# Changing a minibinder against an Mrr-like N-terminal domain protein

The target is a bacterial restriction system protein, an Mrr-like N-terminal domain-containing protein.

Target sequence: MTRYDLPDILYKAIKDMGGQTNIIDVCKYVWEKYKTDLQHSGDLFYSWQYDIRWAATELRKSGRMKAAEISPRGIWEIV

Starting binder: EEEEEEELPLFENEALLIAYQLLLMELFEALKDQGVSEEDVIRIAVEVFRRLKGTILKGLSEQDERFIKKFAVKMAKRMYAEEDDEEEFEEQ

Predicted complex (target, then binder):
């Protein structure tokens, strides 16, 4: 698994939580679902929570996630 | 019968480790915004871990401790190397 897998994983995580969620719950969800894969992914094992923030930026750039200014602080919402 | 602390899953306390990693990332961002050097951020992270090891981080396996120490170094380096010209620039 690489950081480039994270945008779709993030989108699905938020969708599974009803279309909006906070950052902590996203990280818990991703860890619960993908911890084995993350443990075998080299440096991503250490950086994936930071790379999830990059993935959110990617989703915003592609119009799949609401801009940070629209959402409450600490809340991530898909479009 | 007891404690093979070595085999506690890497995350015996998964919620704690996830929250601590998020805390460190917020701390590093705040320190970076105030002009603290990368070296000092790492030194602060080591000291914070050492202080918390006897309290809220008590009971971490040696493997979890090695993970958190390596995480702190890697993350500080990653965040201080992140200008807008190297890591996400490729995307567009």
């Amino acid at each position: 698994m690489t950081r480039y897998d994270l945008p779709d994983i993030l989108y699905k995580a938020i969708k599974d939580m009803g279309g909006q969620t906070n950052i902590i719950d996203v990280c818990k969800y991703v860890w619960e679902k993908y911890k084995t894969d993350l443990q075998h992914s080299g440096d991503l094992f250490y950086s994936w929570q930071y790379d999830i923030r990059w993935a959110a930026t990617e989703l915003r750039k592609s119009g799949r996630m609401k801009a940070a200014e629209i959402s409450p602080r600490g809340i991530w919402e898909i479009v | 019968e007891e404690e093979e602390e070595e085999e506690l899953p890497l995350f015996e306390n998964e919620a704690l480790l996830i929250a601590y990693q998020l805390l460190l990332m917020e701390l590093f961002e705040a320190l970076k915004d105030q002009g603290v050097s990368e070296e000092d951020v790492i030194r602060i992270a080591v000291e914070v871990f050492r202080r918390l090891k006897g309290t809220i981080l008590k009971g971490l396996s040696e493997q979890d401790e090695r993970f958190i120490k390596k995480f702190a170094v890697k993350m500080a380096k990653r965040m201080y190397a992140e200008e807008d010209d190297e890591e996400e620039f490729e995307e567009q």

Every structure and binding effect described here is predicted by computation rather than measured.

## 1. Ile18Val

Problem: Ile18, in binder helix 1, rests against target Cys27, Lys28 and Trp31. How does Ile18Val affect the predicted favourability of binding?

Solution: It goes down, and no reliable binding pose emerges. Valine may be too short to fill this space. The starting design remains the parent.

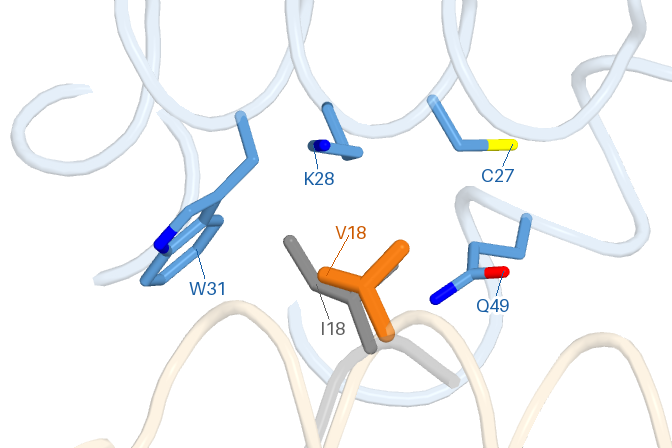
Ile18Val, with the old side chain gray, the new one orange, and target Cys27, Lys28, Trp31 and Gln49 blue. Here and below, any dashes link polar atoms that lie close in one sampled model; some don't hold up in repeat predictions, and the text doesn't count them.

## 2. Phe11Arg + Glu14Lys

Problem: Binder Phe11 and Glu14 touch target Trp31, and Glu14 also hydrogen-bonds to it and forms a salt bridge with target Lys35. May I ask whether Phe11Arg + Glu14Lys is bad news for binding?

Solution: Yes, it is predicted to be very bad news, so the parent stays. The pose is uncertain, but two new positive charges near target Lys35 could replace attraction with repulsion.

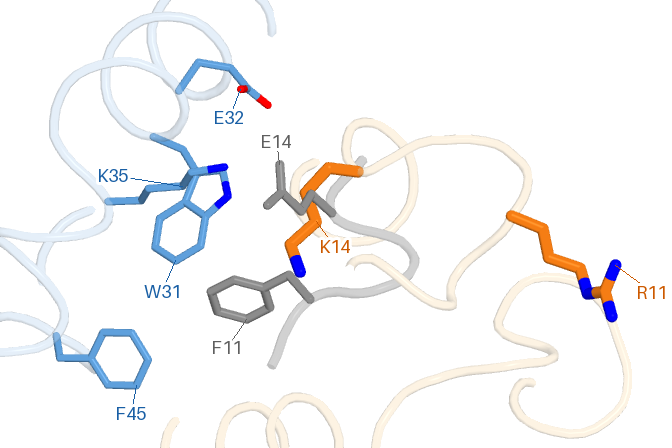
Phe11Arg + Glu14Lys beside target Trp31, Glu32, Lys35 and Phe45.

## 3. Glu14Leu + Met25Asp + Lys74Glu

Problem: Binder Glu14 and Lys74 pair with target Lys35 and Asp43 respectively, while Met25 lies against target Gln49 and Tyr50. Is Glu14Leu + Met25Asp + Lys74Glu harmful or helpful to the modelled complex?

Solution: Very harmful. The mutant cannot be placed reliably and is dropped. It probably suffers from losing two salt bridges while putting charge into a packing site.

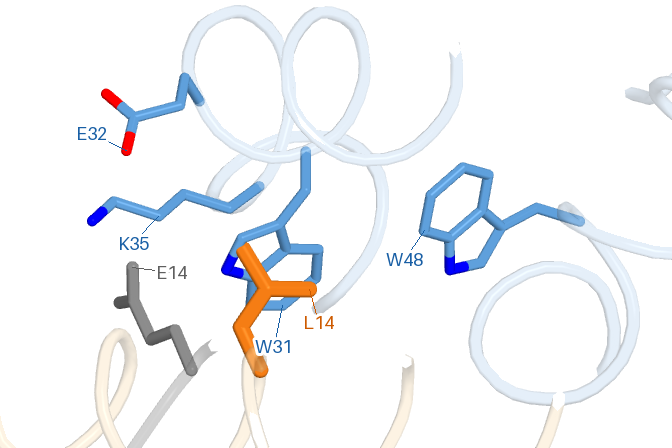
Glu14Leu overlaid on the parent's pose, with target Trp31, Glu32, Lys35 and Trp48.

## 4. Pro9Ile + Leu22Ala + Asp85Met

Problem: Binder Leu22 meets target Ile24, Cys27 and Gln49, while loop residues Pro9 and Asp85 make no lasting contact. What does Pro9Ile + Leu22Ala + Asp85Met do to the predicted favourability of binding?

Solution: It goes up, and this mutant becomes the parent. Ala22 only grazes the target, and Ile9 and Met85 have no stable partners. In a shifted pose, binder Met25 reaches target Arg53 and binder Leu10 leaves target Phe45. The small alanine may let helix 1 settle differently, though its effect is not isolated.

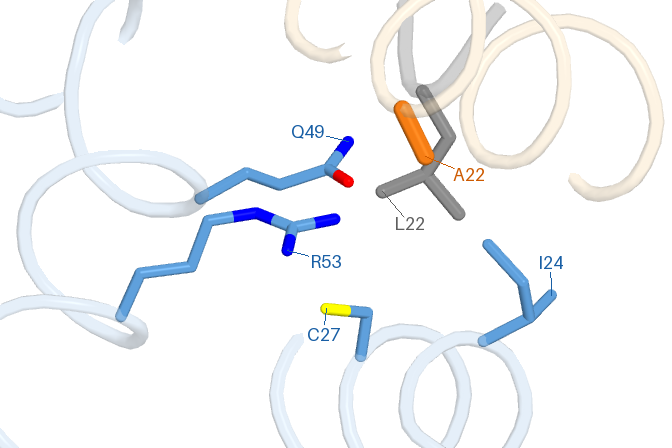
Leu22Ala with target Ile24, Cys27, Gln49 and Arg53.

## 5. Leu8Val

Problem: Binder Leu8 lies in a loop without a consistent target partner. Might I ask whether Leu8Val is bad news for binding?

Solution: Yes, predicted binding worsens, and the parent is kept. No dependable pose is found, and the contacts do not explain why.

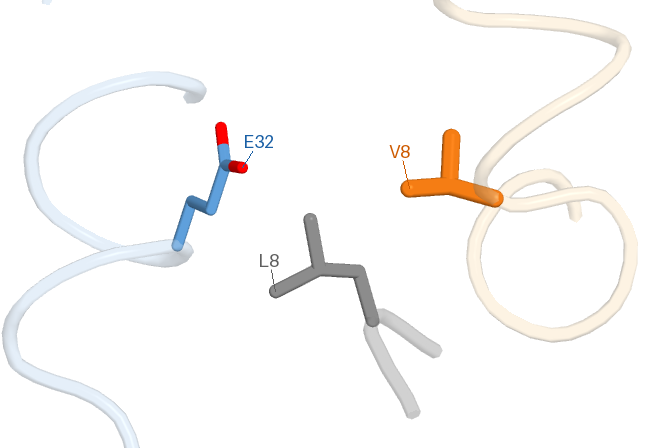
Leu8Val overlaid on the parent's pose, with target Glu32.

## 6. Gln21His + Ala22Tyr + Glu26Asp

Problem: In binder helix 1, Gln21 brushes target Tyr46 and Gln49, Ala22 brushes target Ile24, Gln49 and Arg53, and Glu26 pairs with that arginine. Does Gln21His + Ala22Tyr + Glu26Asp harm or help the modelled complex?

Solution: It harms it greatly, leaving the pose unresolved, and is discarded. Tyrosine may crowd the interface, and the shorter aspartate may struggle to reach target Arg53.

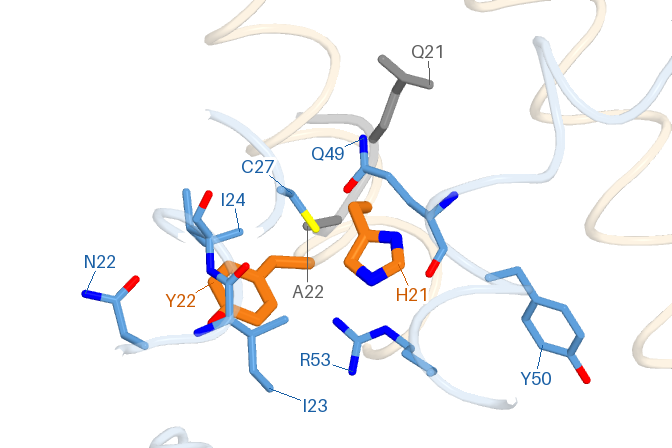
Gln21His + Ala22Tyr overlaid on the parent's pose, near target Ile24, Gln49, Tyr50 and Arg53.

## 7. Glu14Gln + Ala19Trp + Phe71Ile

Problem: Binder Glu14 pairs with target Lys35, Ala19 grazes target Ile24, and Phe71 in helix 3 leans on target Tyr46. How does the computed favourability of binding respond to Glu14Gln + Ala19Trp + Phe71Ile?

Solution: It falls sharply, so the parent stands. Without a trustworthy pose, the lost charge and the bulky tryptophan are only plausible causes.

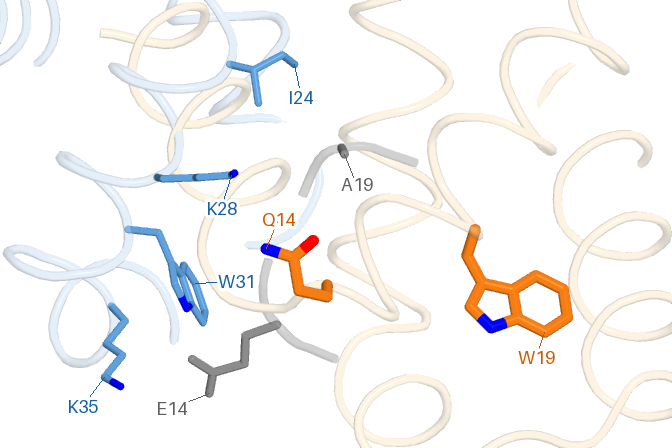
Glu14Gln + Ala19Trp overlaid on the parent's pose, with target Ile24, Lys28, Trp31 and Lys35.

## 8. Glu14Ile

Problem: Binder Glu14 forms a salt bridge with target Lys35. If you don't mind my asking, is Glu14Ile bad news for binding?

Solution: Yes, the prediction is worse, and the change is dropped. Ile14 merely skims target Lys28. The pose moves, and although binder Lys70 gains a hydrogen bond to target Tyr46, binder Ile18 leaves target Trp31 and binder Glu26 loses target Arg53. This single change suggests that the glutamate helps position helix 1.

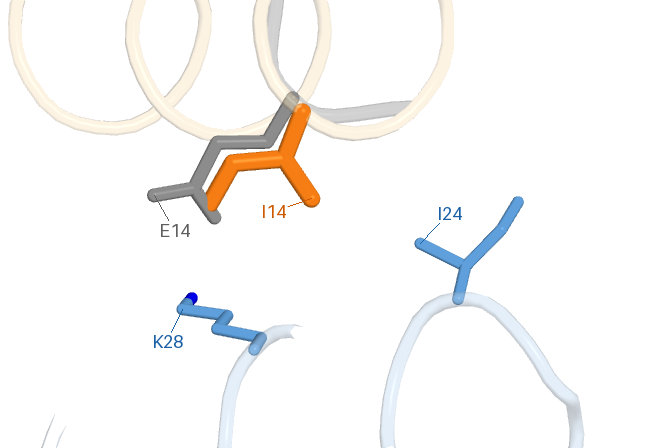
Glu14Ile with target Ile24 and Lys28, the parent overlaid on the new pose.

## 9. Ala15Arg + Phe71Leu + Met75Phe

Problem: Binder Ala15 lightly touches target Lys28, Phe71 meets target Tyr46, and Met75 covers target Ser47 and Tyr50. Is Ala15Arg + Phe71Leu + Met75Phe harmful or helpful to the predicted complex?

Solution: Very harmful, and the parent is retained. No clear pose emerges. Arginine may repel target Lys28, and a rigid ring may fit poorly where methionine could bend.

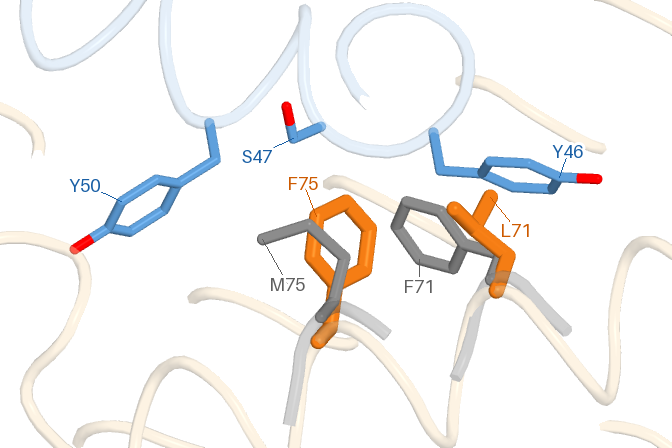
Phe71Leu + Met75Phe overlaid on the parent's pose, with target Tyr46, Ser47 and Tyr50.

## 10. Phe71Met + Glu82Asp

Problem: Binder Phe71 contacts target Tyr46, and loop residue Glu82 touches and hydrogen-bonds to target Tyr50. How is the predicted favourability of binding affected by Phe71Met + Glu82Asp?

Solution: It rises, and both changes are carried forward. The new residues keep those contacts, and Asp82 adds a salt bridge with target Arg3. The shorter acid may place its charge better, perhaps easing repulsion between binder Arg78 and target Arg3, but Met71 could also contribute.

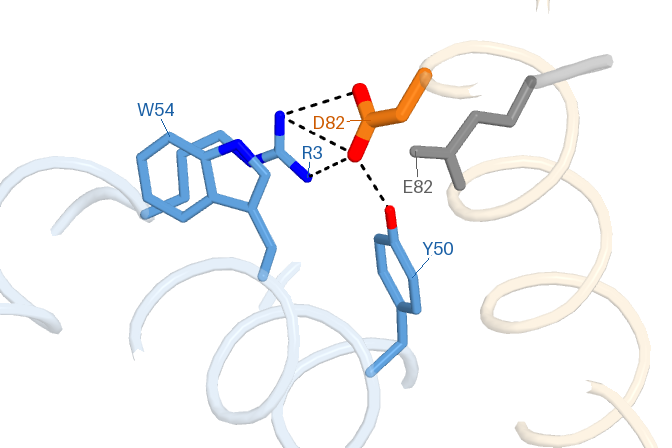
Glu82Asp with target Arg3, Tyr50 and Trp54.

## 11. Leu10Thr

Problem: Binder loop residue Leu10 has no persistent target contact in the parent. May I ask whether Leu10Thr is bad news for binding?

Solution: No, it is predicted to be good news, giving a new parent. Thr10 only brushes target Gln39, but binder Ile9 gains backbone hydrogen bonding with that residue, and binder Leu8 settles against target His40. Threonine probably acts indirectly, favouring a loop shape that engages its neighbours.

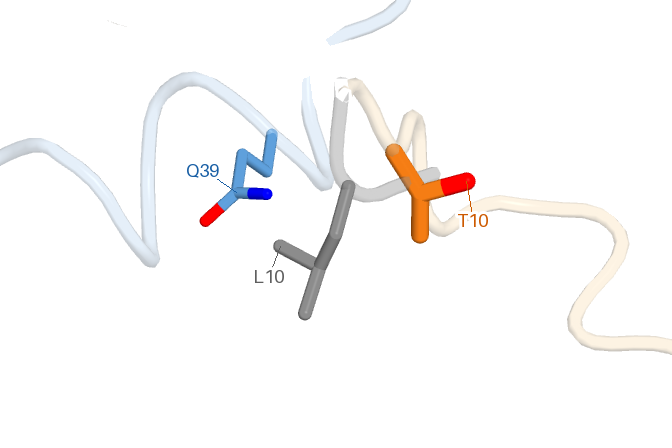
Leu10Thr with target Gln39, the previous parent overlaid on the new pose.

## 12. Asp82Trp

Problem: Binder Asp82 pairs with target Arg3 and hydrogen-bonds to target Tyr50. Is Asp82Trp harmful or helpful to the modelled complex?

Solution: Very harmful, so Asp82 stays. Trp82 finds no lasting partner, and binder Met85 comes away from target Tyr50 and Arg53. The small acid appears to anchor this loop in a way that a large, uncharged ring cannot.

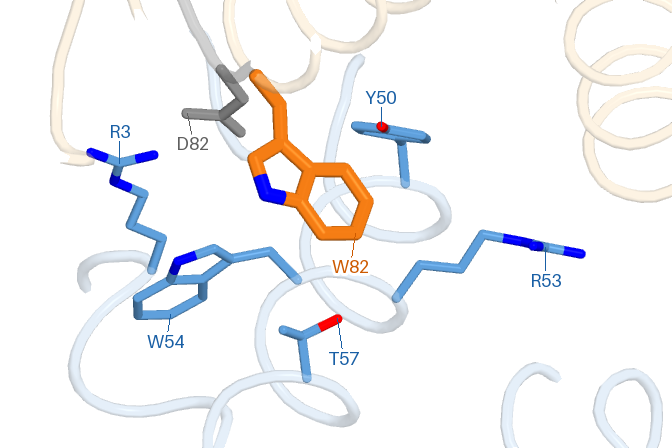
Asp82Trp with target Arg3, Tyr50, Arg53, Trp54 and Thr57.

## 13. Met71Ile + Lys74Phe + Phe89Asp

Problem: Binder Met71 and Lys74 lie against target Tyr46, Lys74 also pairs with target Asp43, and Phe89 touches target Tyr50 and Arg53. What happens to the computed favourability of binding with Met71Ile + Lys74Phe + Phe89Asp?

Solution: It drops steeply, and the parent is kept. Ile71 and Phe74 retain their neighbours, but the salt bridge to target Asp43 is gone and Asp89 disengages. These losses probably outweigh a new bridge from binder Glu29 to target Arg53.

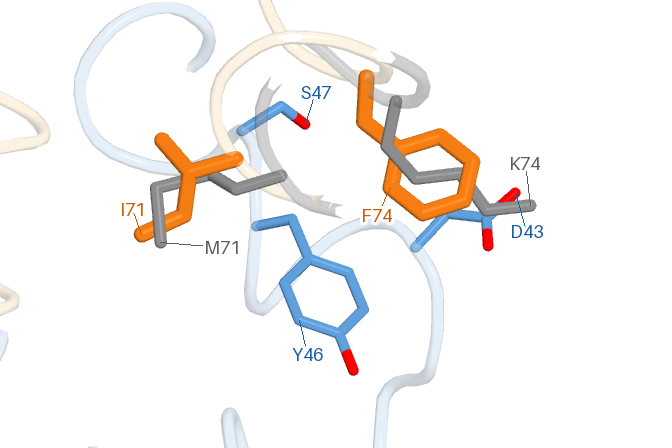
Met71Ile + Lys74Phe with target Asp43, Tyr46 and Ser47.

## 14. Glu5Asp + Asp82Thr

Problem: Binder Glu5 grazes target His40, while Asp82 engages target Arg3 and Tyr50. Could you tell me whether Glu5Asp + Asp82Thr is bad news for binding?

Solution: Yes, very bad news in the prediction, and neither change is kept. Asp5 loses contact and Thr82 scarcely reaches target Tyr50. The binder shifts, loosening its Leu8 and Ile9 from the target. Losing the bridge to target Arg3 is a likely cause, though Asp5 may share the blame.

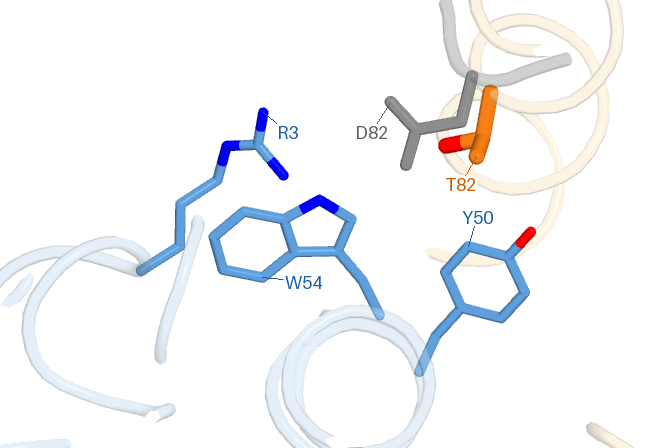
Asp82Thr with target Arg3, Tyr50 and Trp54.

## 15. Glu26Gln + Arg78Pro + Asp82Arg

Problem: Binder Glu26, Arg78 and Asp82 form salt bridges with target Arg53, Asp51 and Arg3 respectively. Does Glu26Gln + Arg78Pro + Asp82Arg harm or help the predicted complex?

Solution: It harms it severely, and the mutant, lacking a credible pose, is set aside. None of the three charge pairs can survive, and proline may also distort helix 3.

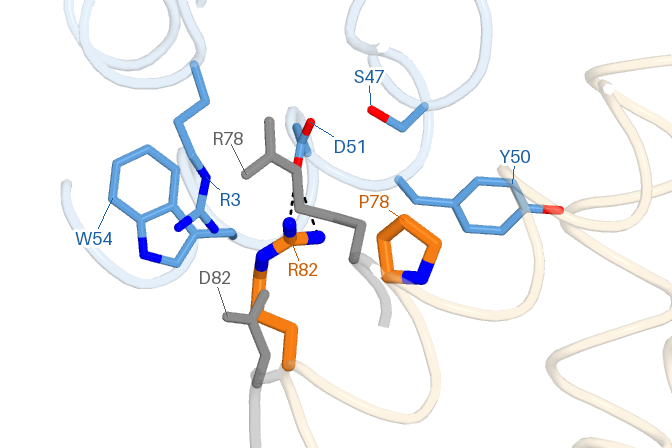
Arg78Pro + Asp82Arg with target Arg3, Tyr50 and Asp51.

## 16. Ile18Leu + Met25Val + Gln63Arg

Problem: Binder Ile18 now sits against target Trp31 and Trp48, Met25 meets target Gln49, Tyr50 and Arg53, and Gln63 has no regular partner. How does Ile18Leu + Met25Val + Gln63Arg affect the predicted favourability of binding?

Solution: It rises greatly, and this mutant becomes the parent. Leu18 and Val25 keep the same partners, and Arg63 stays free. Binder Gln21 gains a hydrogen bond to target Trp48 and binder Met85 reaches target Thr57, while binder Phe11 loses contacts. The reshaped hydrophobic side chains may seat helix 1 better, but no single change can be credited.

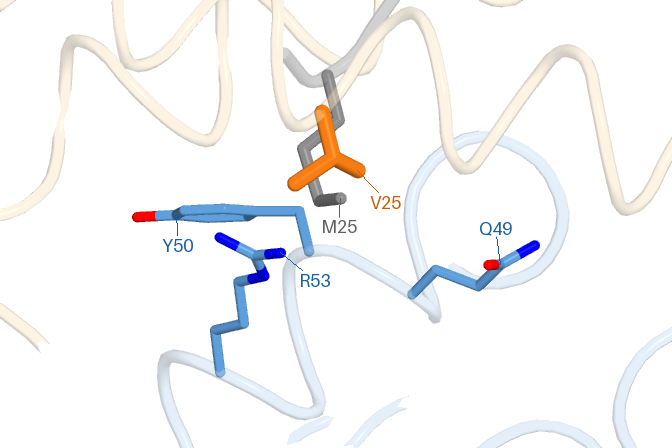
Met25Val with target Gln49, Tyr50 and Arg53.

## 17. Val25Ile + Lys74Asn + Glu88Gln

Problem: Binder Val25 touches target Gln49, Tyr50 and Arg53, and Lys74 pairs with target Asp43. Binder Glu88 pairs with target Arg60 and hydrogen-bonds to target Trp76. May I ask whether Val25Ile + Lys74Asn + Glu88Gln is bad news for binding?

Solution: Yes, predicted binding is far worse, so the parent stays. Ile25 keeps its neighbours, Asn74 hydrogen-bonds to target Asp43, and Gln88 moves to target Ala68 and Arg73. Neutral amides seem poor substitutes for the two charges, even though binder Glu87 takes over target Arg60.

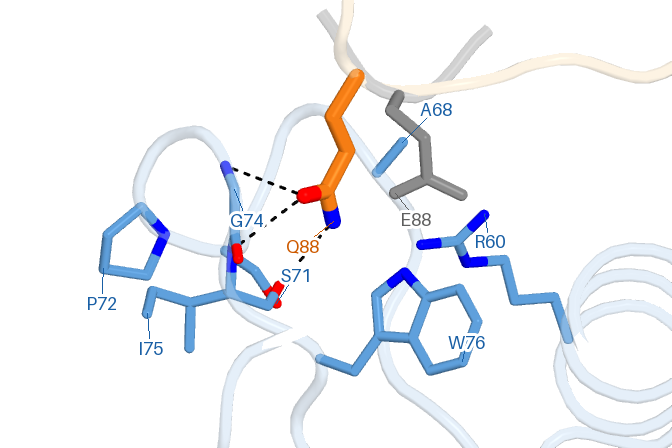
Glu88Gln with target Arg60, Ala68 and Trp76.

## The best design and what this target wants

Mutant 16 is the best overall, with predicted binding far better than the start. It carries Pro9Ile + Leu10Thr + Ile18Leu + Leu22Ala + Met25Val + Gln63Arg + Phe71Met + Glu82Asp + Asp85Met.

Final binder: EEEEEEELITFENEALLLAYQALLVELFEALKDQGVSEEDVIRIAVEVFRRLKGTILKGLSERDERFIKKMAVKMAKRMYADEDMEEEFEEQ

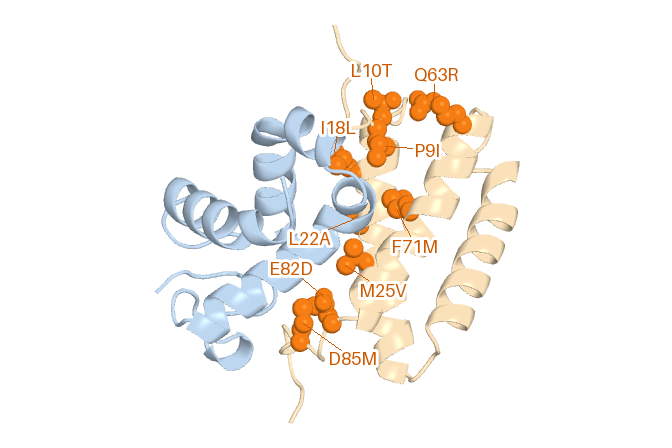
The final complex, with the target pale blue, the binder pale orange and side chains that differ from the start as orange spheres.

The predictions favour well-fitted hydrophobic side chains against the target's aromatic residues: binder Leu18 on target Trp31 and Trp48, binder Phe67 and Met71 on target Tyr46, and binder Val25, Met79 and Met85 on target Tyr50. Among them, binder Gln21 hydrogen-bonds to the target backbone, with a small residue beside it at 22. Threonine at binder position 10 appears to help the neighbouring loop lie along target Gln39 and His40.

Around this core, the predictions favour complementary charges. Binder Glu14, Glu26, Asp82 and Glu88 meet target Lys35, Arg53, Arg3 and Arg60 respectively, while binder Lys74 and Arg78 meet target Asp43 and Asp51. Single changes support the acids at 14 and 82 most directly.

The predictions argue against removing or reversing these charges, and against shortening binder positions 8 or 18 to valine. With less certainty, because the changes come in groups, they also disfavour large rings at 19, 22 and 75, charge at 25, and proline in helix 3.